# Side-chain swaps in a minibinder against an Htaa domain-containing protein

Target, an Htaa domain-containing protein from Actinomycetes (possibly a single domain of it): MTFLLWPVKSSLLRYVSALPDGALSVEDGAEADPEAGVFAFPGDPEDPSGRRFRGDLRLRAHGGMLFVRVARPALETVDGGGLALTVLAPGEGETEERLVLAHLAERARTDGAVLYDARLSEPGAALFGGYYRPGEELDPLEVRQD

Starting binder, 77 residues: MKENFKVFKKIKKLAKRIKKHKDNPEAQKLLFIYALFKKEMKEFVENDVSEEDLELDLKEMKMFLKKQKEFLKEVEN

Structure prediction before any mutation:
């Protein structure tokens, strides 16, 4: 089974944890690993490519003015041939659509694991409520096969 | 960076007590955040860090320590 291991942005998590109304939820099969300090998003069993993952991570603060969601992340090739991390986000009406959250660049590769640097995309910055600019460095993420 | 280490040491001490309640979902979240502060502290030792970043870290750790204390007060009595 494949896992996406990712803290998303450790500085944001530390910041939110310091706020009186800061809240974190981890659902849809994702788990927080308190020893490694990452969220583990398990591979979607219905996806043979191993590039789509289950999980729904939500981070809230400031009465909802800060709301970050990482839902059903997936690795996708975008126009121009680059690799991106996409997530579910609200679409028209009550539908959900995939949006590019971050652009990825391979940092390292071993047997069974790939580590990527992640930089917030322009649509991703909007999903982060405008608190970070496009190009902001996120924590590196790792795709690992067990 | 002396002050950051002093506060982190207190956070580490309370984390050991919080581990006794690891079946509680709130304890799991606190232990996860502790791991993030621990990771950051290792990076501060290994890298040049601005005074601004050190001061922000200290403020955040003091607030987190307060949350650890509130949790323990609730679950231990």
């Amino acid at each position: 089974m494949t896992f996406l291991l990712w803290p998303v942005k450790s500085s944001l998590l530390r910041y939110v944890s310091a706020l009186p109304d800061g809240a974190l939820s981890v659902e849809d099969g994702a788990e927080a690993d308190p020893e490694a300090g990452v969220f583990a998003f398990p591979g979607d069993p219905e996806d043979p490519s191993g590039r789509r993952f289950r999980g729904d991570l939500r981070l809230r603060a400031h009465g909802g003015m800060l709301f970050v969601r990482v839902a059903r992340p997936a690795l996708e090739t975008v126009d121009g041939g680059g690799l991106a991390l996409t997530v579910l986000a609200p679409g028209e009406g009550e539908t959900e659509e995939r949006l590019v959250l971050a652009h990825l660049a391979e940092r390292a590769r071993t047997d069974g694991a790939v580590l990527y640097d992640a930089r917030l995309s322009e649509p991703g910055a909007a999903l982060f409520g405008g608190y970070y600019r496009p190009g902001e460095e996120l924590d590196p993420l790792e795709v690992r096969q067990d | 960076m002396k002050e950051n280490f002093k506060v982190f040491k207190k956070i580490k001490k309370l984390a050991k007590r919080i581990k006794k309640h690891k079946d509680n979902p709130e304890a799991q979240k606190l232990l996860f955040i502790y791991a993030l502060f621990k990771k950051e502290m290792k990076e501060f030792v290994e890298n040049d860090v601005s005074e601004e970043d050190l001061e922000l870290d200290l403020k955040e750790m003091k607030m987190f320590l307060k949350k650890q204390k509130e949790f323990l007060k609730e679950v231990e009595n």

The site comprised a helical face (target S10, L13, R14, Y15, S17 and A18) and an adjoining patch of strands and loops (including target L24, A32, P34 and F39). Binder helix 2 spanned both, with F32 on the patch, I33 and L36 on the helical face, and E40 in a salt bridge with target R14. Helix 3 met the helical face through E60, M63 and K67.

Every structure and outcome here was computed, and none was measured. Each variant was made from, and compared with, the template, meaning the best design up to that point. Residues belong to the binder unless marked as the target's.

## The rim near target P34 and S17

Q28->N greatly improved predicted binding. The glutamine had only grazed target P34, whereas the asparagine rested against it and hydrogen-bonded to the backbone of target A32. Being one methylene shorter probably put the amide at a better distance from that backbone. This variant became the template.

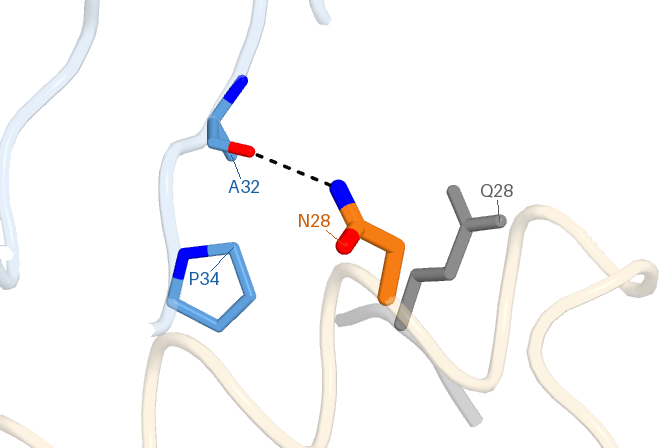
Q28->N beside target A32 and P34, with the old side chain in gray, the new one in orange and target residues in blue. The close-ups each come from a single predicted structure, whose polar contacts are dashed; the text counts only contacts that most of the models share.

N28->R left predicted binding essentially unchanged, and N28 was kept. Arginine gave up the hydrogen bond to target A32 and most of the contact with target P34, so the contacts did not explain why it was tolerated.

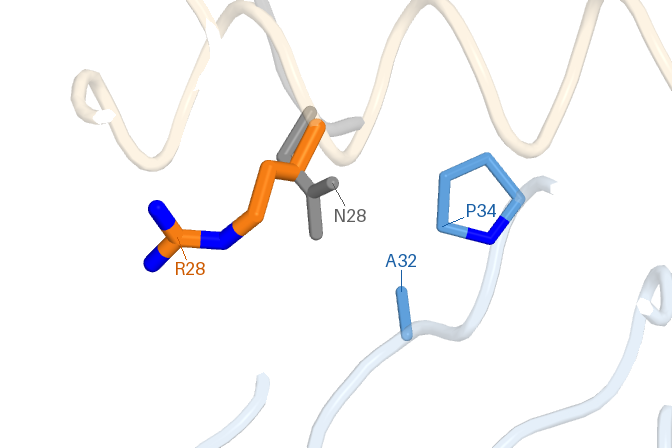
N28->R with target A32 and P34.

On helix 3, F64->W was expected to hurt badly. Phenylalanine had lightly touched target S17, and with tryptophan the binder could not be placed reliably. The larger double ring may not have fitted the available space.

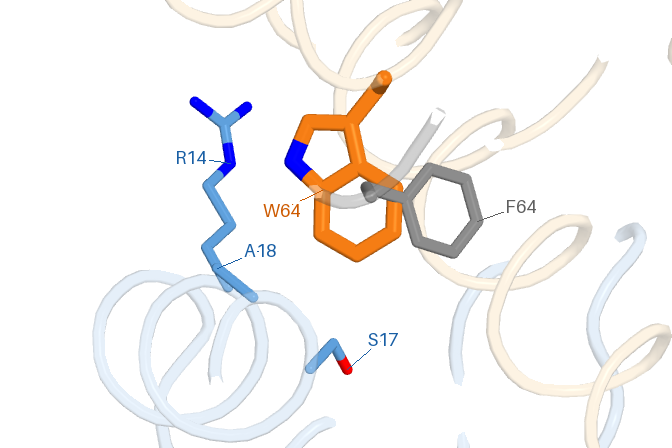
F64->W near target R14, S17 and A18.

With L31->I, the modelled interaction became much weaker. Both isomers lay against target P34, but N28 lost its packing on that proline. Branching next to the backbone may have disturbed the fit of this stretch of helix 2.

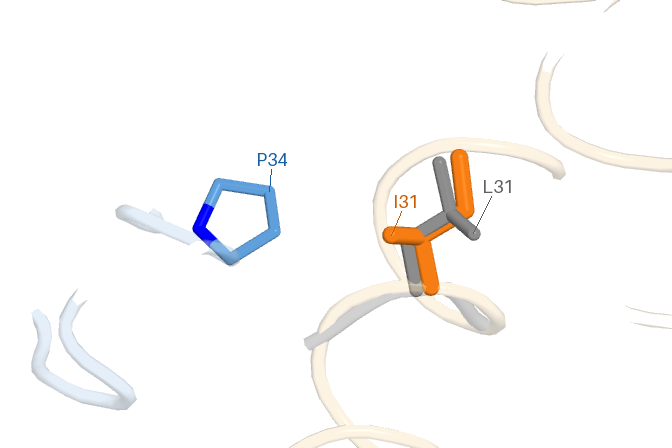
L31->I next to target P34.

## The helical face and the adjoining patch

E60->D was expected to reduce affinity sharply. Glutamate had packed against target Y15 and A18, which aspartate scarcely reached. Since the charge was the same, the length of the side chain appeared to matter.

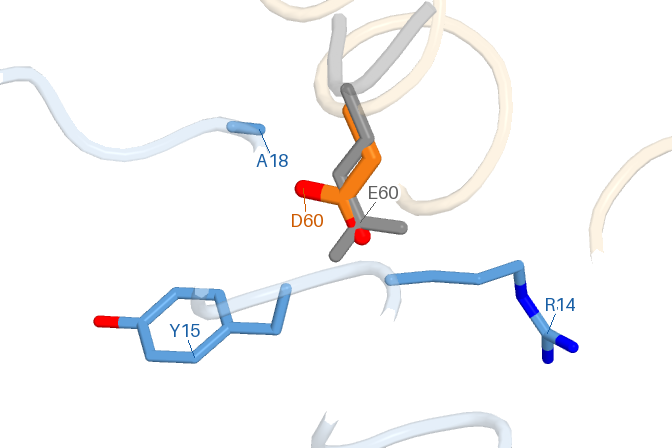
E60->D with target R14, Y15 and A18.

K29->H + L36->G + E40->R was predicted to be very harmful, and no dependable binding pose emerged. In the template, K29 hydrogen-bonded to the backbone of target L24, L36 covered target S10, L13 and R14, and E40 paired with target R14. Shorter reach, lost packing and charge repulsion were all plausible causes, but they could not be separated.

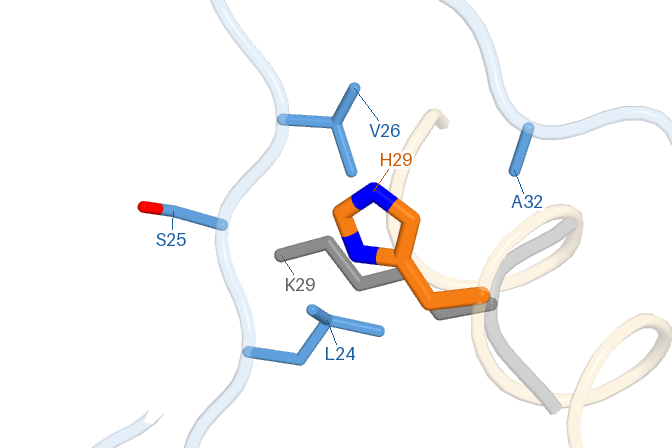
K29->H with target L24, S25, V26 and A32.

A35->G reduced predicted binding considerably. Alanine had brushed target P34 and G37, and glycine kept only the faint proline contact. So small a loss hardly explained the outcome, and glycine's tendency to destabilize helices may have contributed.

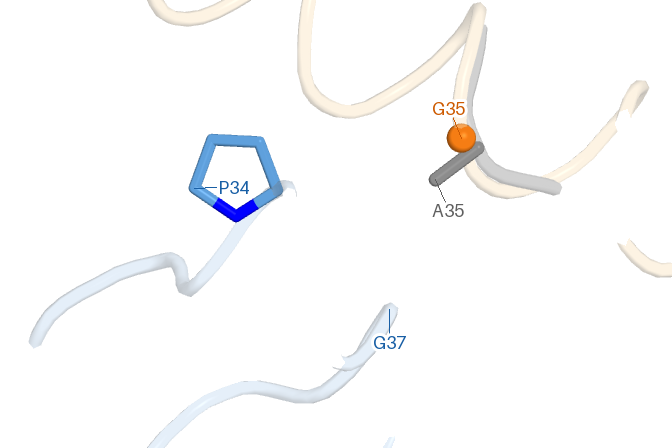
A35->G near target P34 and G37.

The modelled interaction also weakened greatly with F32->R. The phenyl ring had nestled among target L13, A32, P34, G37, V38 and F39, while the arginine variant had no reliable placement. This largely nonpolar patch probably could not compensate for burying a charge.

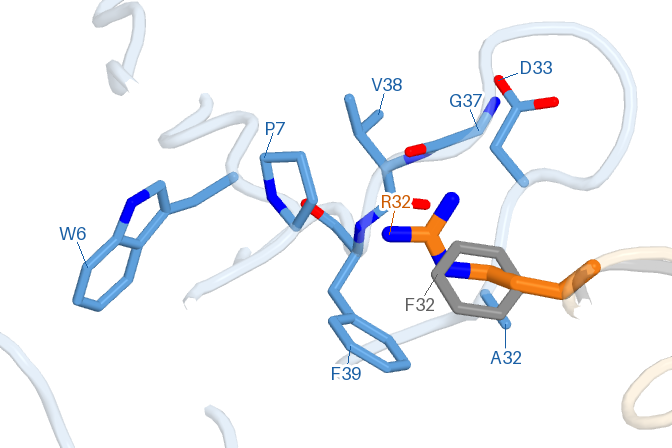
F32->R laid onto the template's pose, with target residues including A32, G37, V38 and F39.

F64->Y was predicted to be harmless but brought no clear gain, so F64 stayed. Tyrosine skimmed target S17 just as phenylalanine had. Given the tryptophan result, the position seemed to accommodate a single aromatic ring more readily than a fused pair.

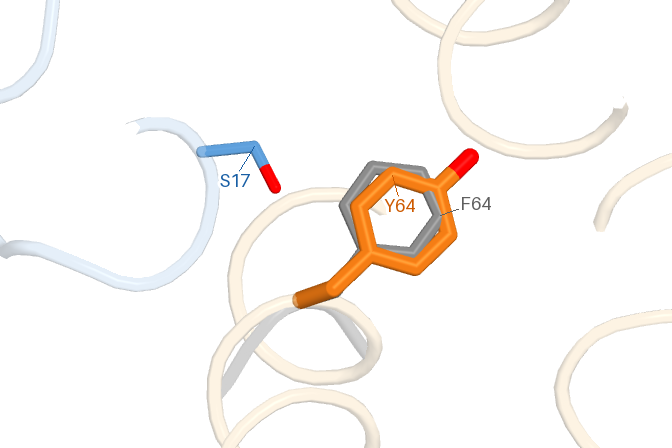
F64->Y beside target S17.

I33->M + L36->Y + E60->D left predicted binding about the same and was not adopted. The binder shifted, placing M33 against target R14, S17 and A18, and Y36 against target S10, S11 and R14. Salt bridges formed from D60 to target R14 and from K19 to target E35, while K29 moved its backbone hydrogen bond from target L24 to target L19. Packing was lost between F32 and target V38, and between E40 and target R14. Aspartate at 60, damaging alone, was thus tolerated in this combination, perhaps because the shift gave it a partner.

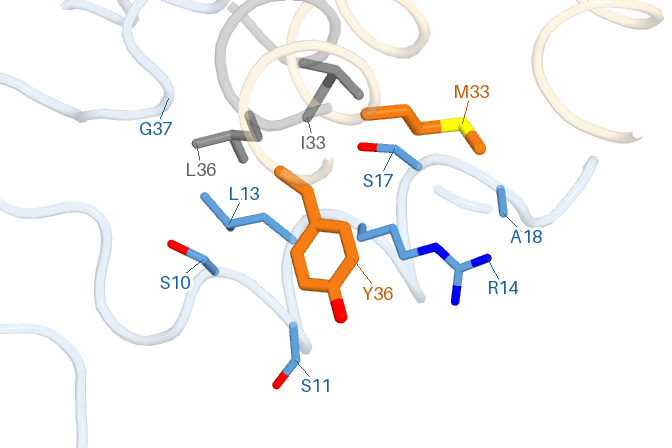
L36->Y + I33->M with target S10, S11, L13, R14, S17 and A18.

I33->L was expected to hurt substantially. Isoleucine had touched both target L13 and S17, but leucine retained only the serine. With size and hydrophobicity nearly constant, the result pointed to side-chain shape.

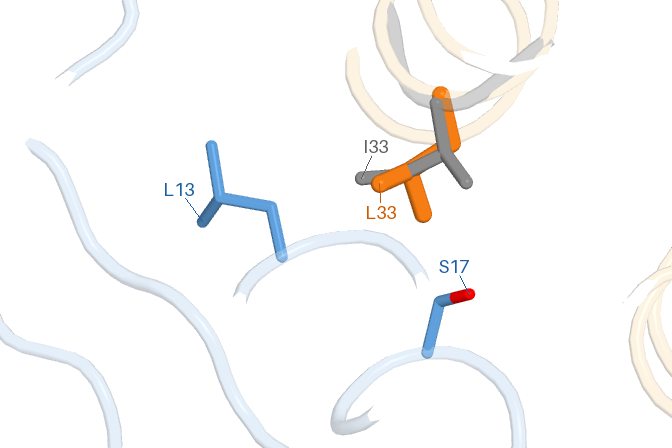
I33->L with target L13 and S17.

Predicted binding was reduced by I33->W as well, though less severely. Tryptophan lay on target S17 and L24 but missed target L13, and L36 lost contact with target S10. New contacts from F32 to target L24 and from E60 to target R14 may have offered partial compensation.

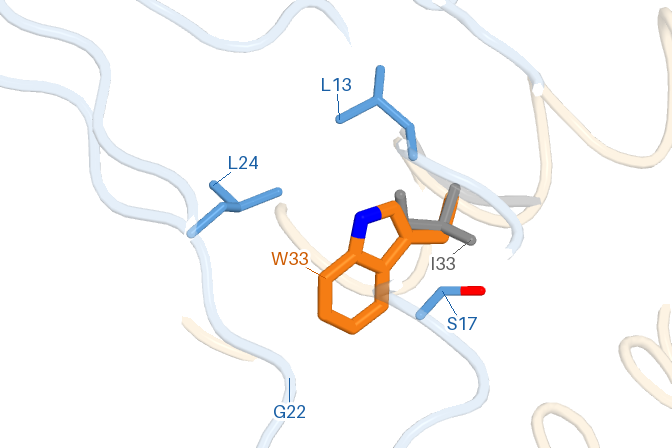
I33->W among target L13, S17, G22 and L24.

E60->L was expected to enhance affinity, and it joined N28 in the template. Leucine preserved the packing on target Y15 and A18, and M63 gained contact with target L19. Together with the aspartate results, this suggested that in this pose the position benefited from reach and nonpolar surface and did not need a charge.

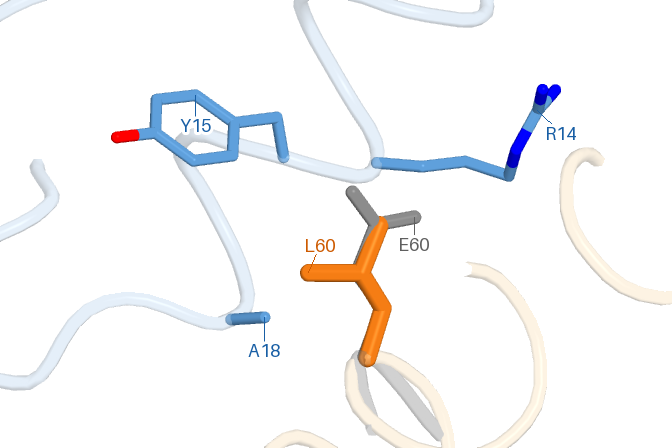
E60->L with target R14, Y15 and A18.

F32->E + A35->G + K39->E made the modelled interaction far weaker. The binder adopted a different pose, in which neither E32 nor G35 held a steady contact. K39 had hydrogen-bonded to the backbone of target G37, whereas E39 lay against target P20. A charge facing the nonpolar patch was a likely liability, but A35->G had already been harmful alone, so no single swap could be blamed.

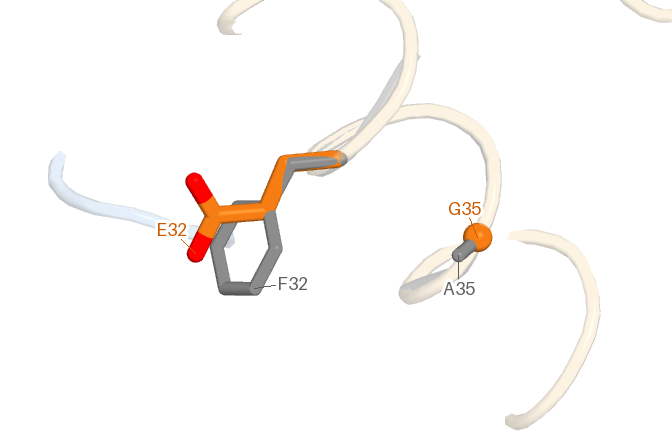
F32->E + A35->G, with the old binder laid onto the new pose and no target residue near enough to draw.

## Around target P34 and R14

N28->R, repeated on the template containing L60, reduced predicted binding. As before, arginine lost the hydrogen bond to target A32 and only grazed target P34. These contacts did not reveal why the swap was neutral in one background and costly in the other.

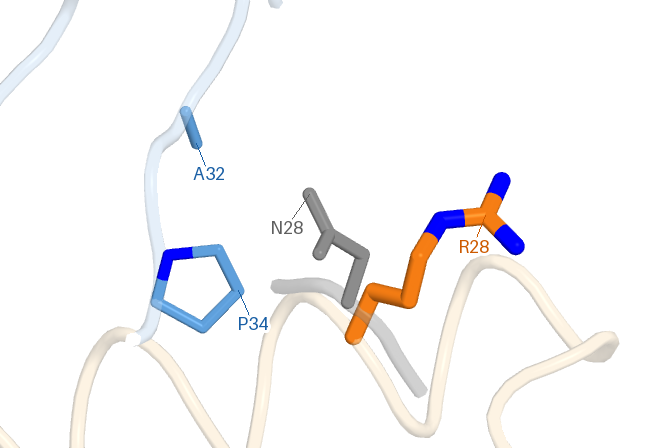
N28->R in the L60 template, with target A32 and P34.

L31->M was predicted to be strongly harmful. Methionine made only glancing contact with target P34, and I33 came away from target L13. A new salt bridge from D57 to target R14, along with L60 packing on that arginine, did not make up the difference. Like isoleucine, methionine seemed unable to reproduce leucine's fit beside the proline.

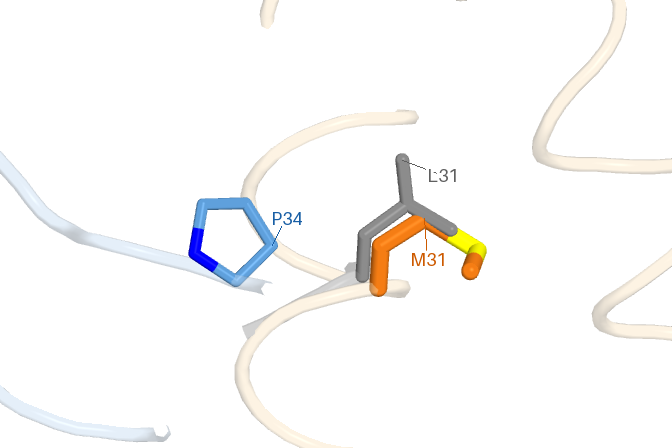
L31->M next to target P34.

F32->V + E40->Q + L56->Y improved predicted binding and became the template. Valine kept contact with target A32, P34 and F39, added target D33, and gave up target L13, G37 and V38. Q40 replaced the salt bridge to target R14 with a hydrogen bond while still packing against it. Y56 just reached target Y15, where leucine had made no lasting contact.

Elsewhere, K29 gained packing on target V26 and L60 on target R14, while N28 lost its hydrogen bond. The smaller residue at 32 may have let helix 2 settle differently against the strands, but none of these swaps was tested alone.

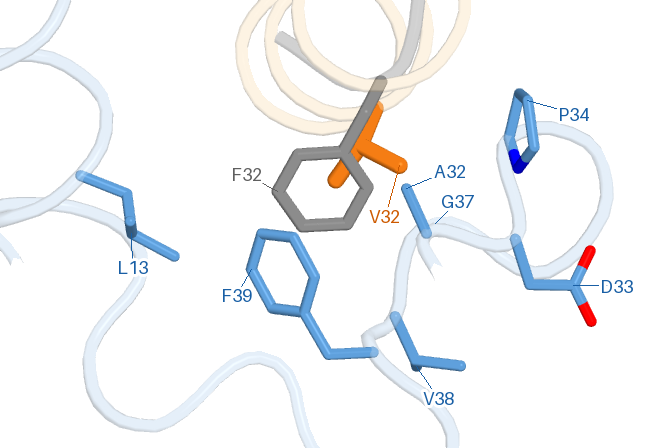
F32->V with target L13, A32, D33, P34, G37, V38 and F39.

V32->F + Q40->S + Y56->L was expected to reduce affinity greatly. F32 recovered its broad contacts and N28 its hydrogen bond, but K29 lost its packing on target L24 and V26, I33 left target L13, and L56 fell short of target Y15. Serine touched target R14 without hydrogen-bonding to it. This variant differed from the preceding template only in having serine for glutamate at 40, so the size of the drop indirectly suggested that target R14 was better served by a longer polar partner.

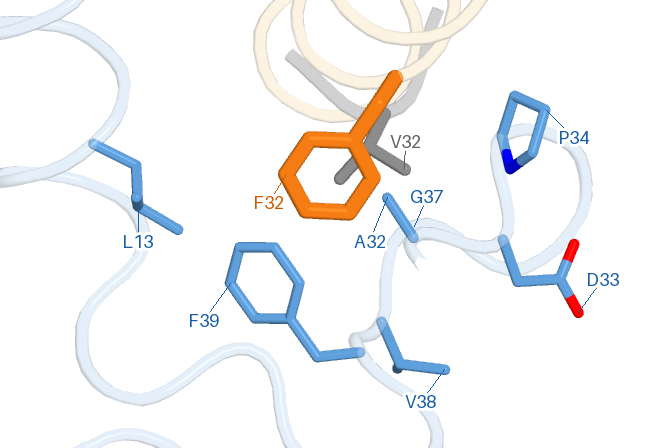
V32->F with target L13, A32, D33, P34, G37, V38 and F39.

## The interface as a whole

The best design carried Q28->N + F32->V + E40->Q + L56->Y + E60->L. Its predicted binding was greatly improved over the start, and its interface was modelled with confidence.

Final sequence: MKENFKVFKKIKKLAKRIKKHKDNPEANKLLVIYALFKKQMKEFVENDVSEEDLEYDLKLMKMFLKKQKEFLKEVEN

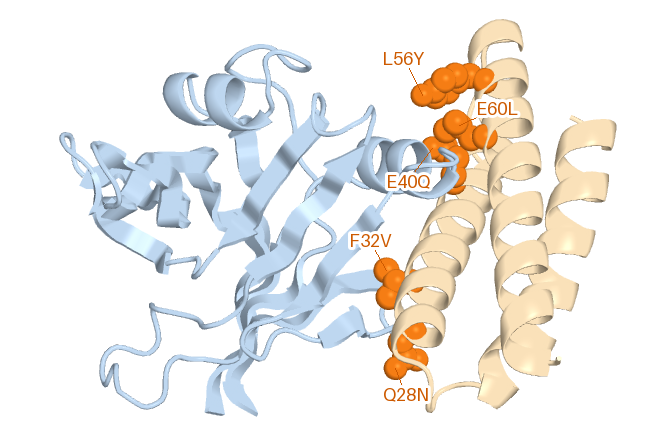
The final complex, with the target in pale blue, the binder in pale orange and the side chains that differ from the start as orange spheres.

Around target P34, the predictions favored a short amide at 28, leucine at 31, alanine over glycine at 35, and a nonpolar residue at 32, where valine served in combination with Q40 and Y56. On the helical face, they favored isoleucine at 33 against target L13, leucine at 60 against target Y15 and A18, and a side chain at 40 able to bond with target R14. L36, F37, M63 and F64 supplied further packing, and K29 and K67 hydrogen-bonded to the target backbone, although most of these were never varied alone.

The predictions argued against a charge at 32, glycine within helix 2, tryptophan at 33 or 64, and shortening residue 60 by itself. Even conservative single swaps at 31 and 33 were costly, which suggested that this target required a matching shape as well as nonpolar surface.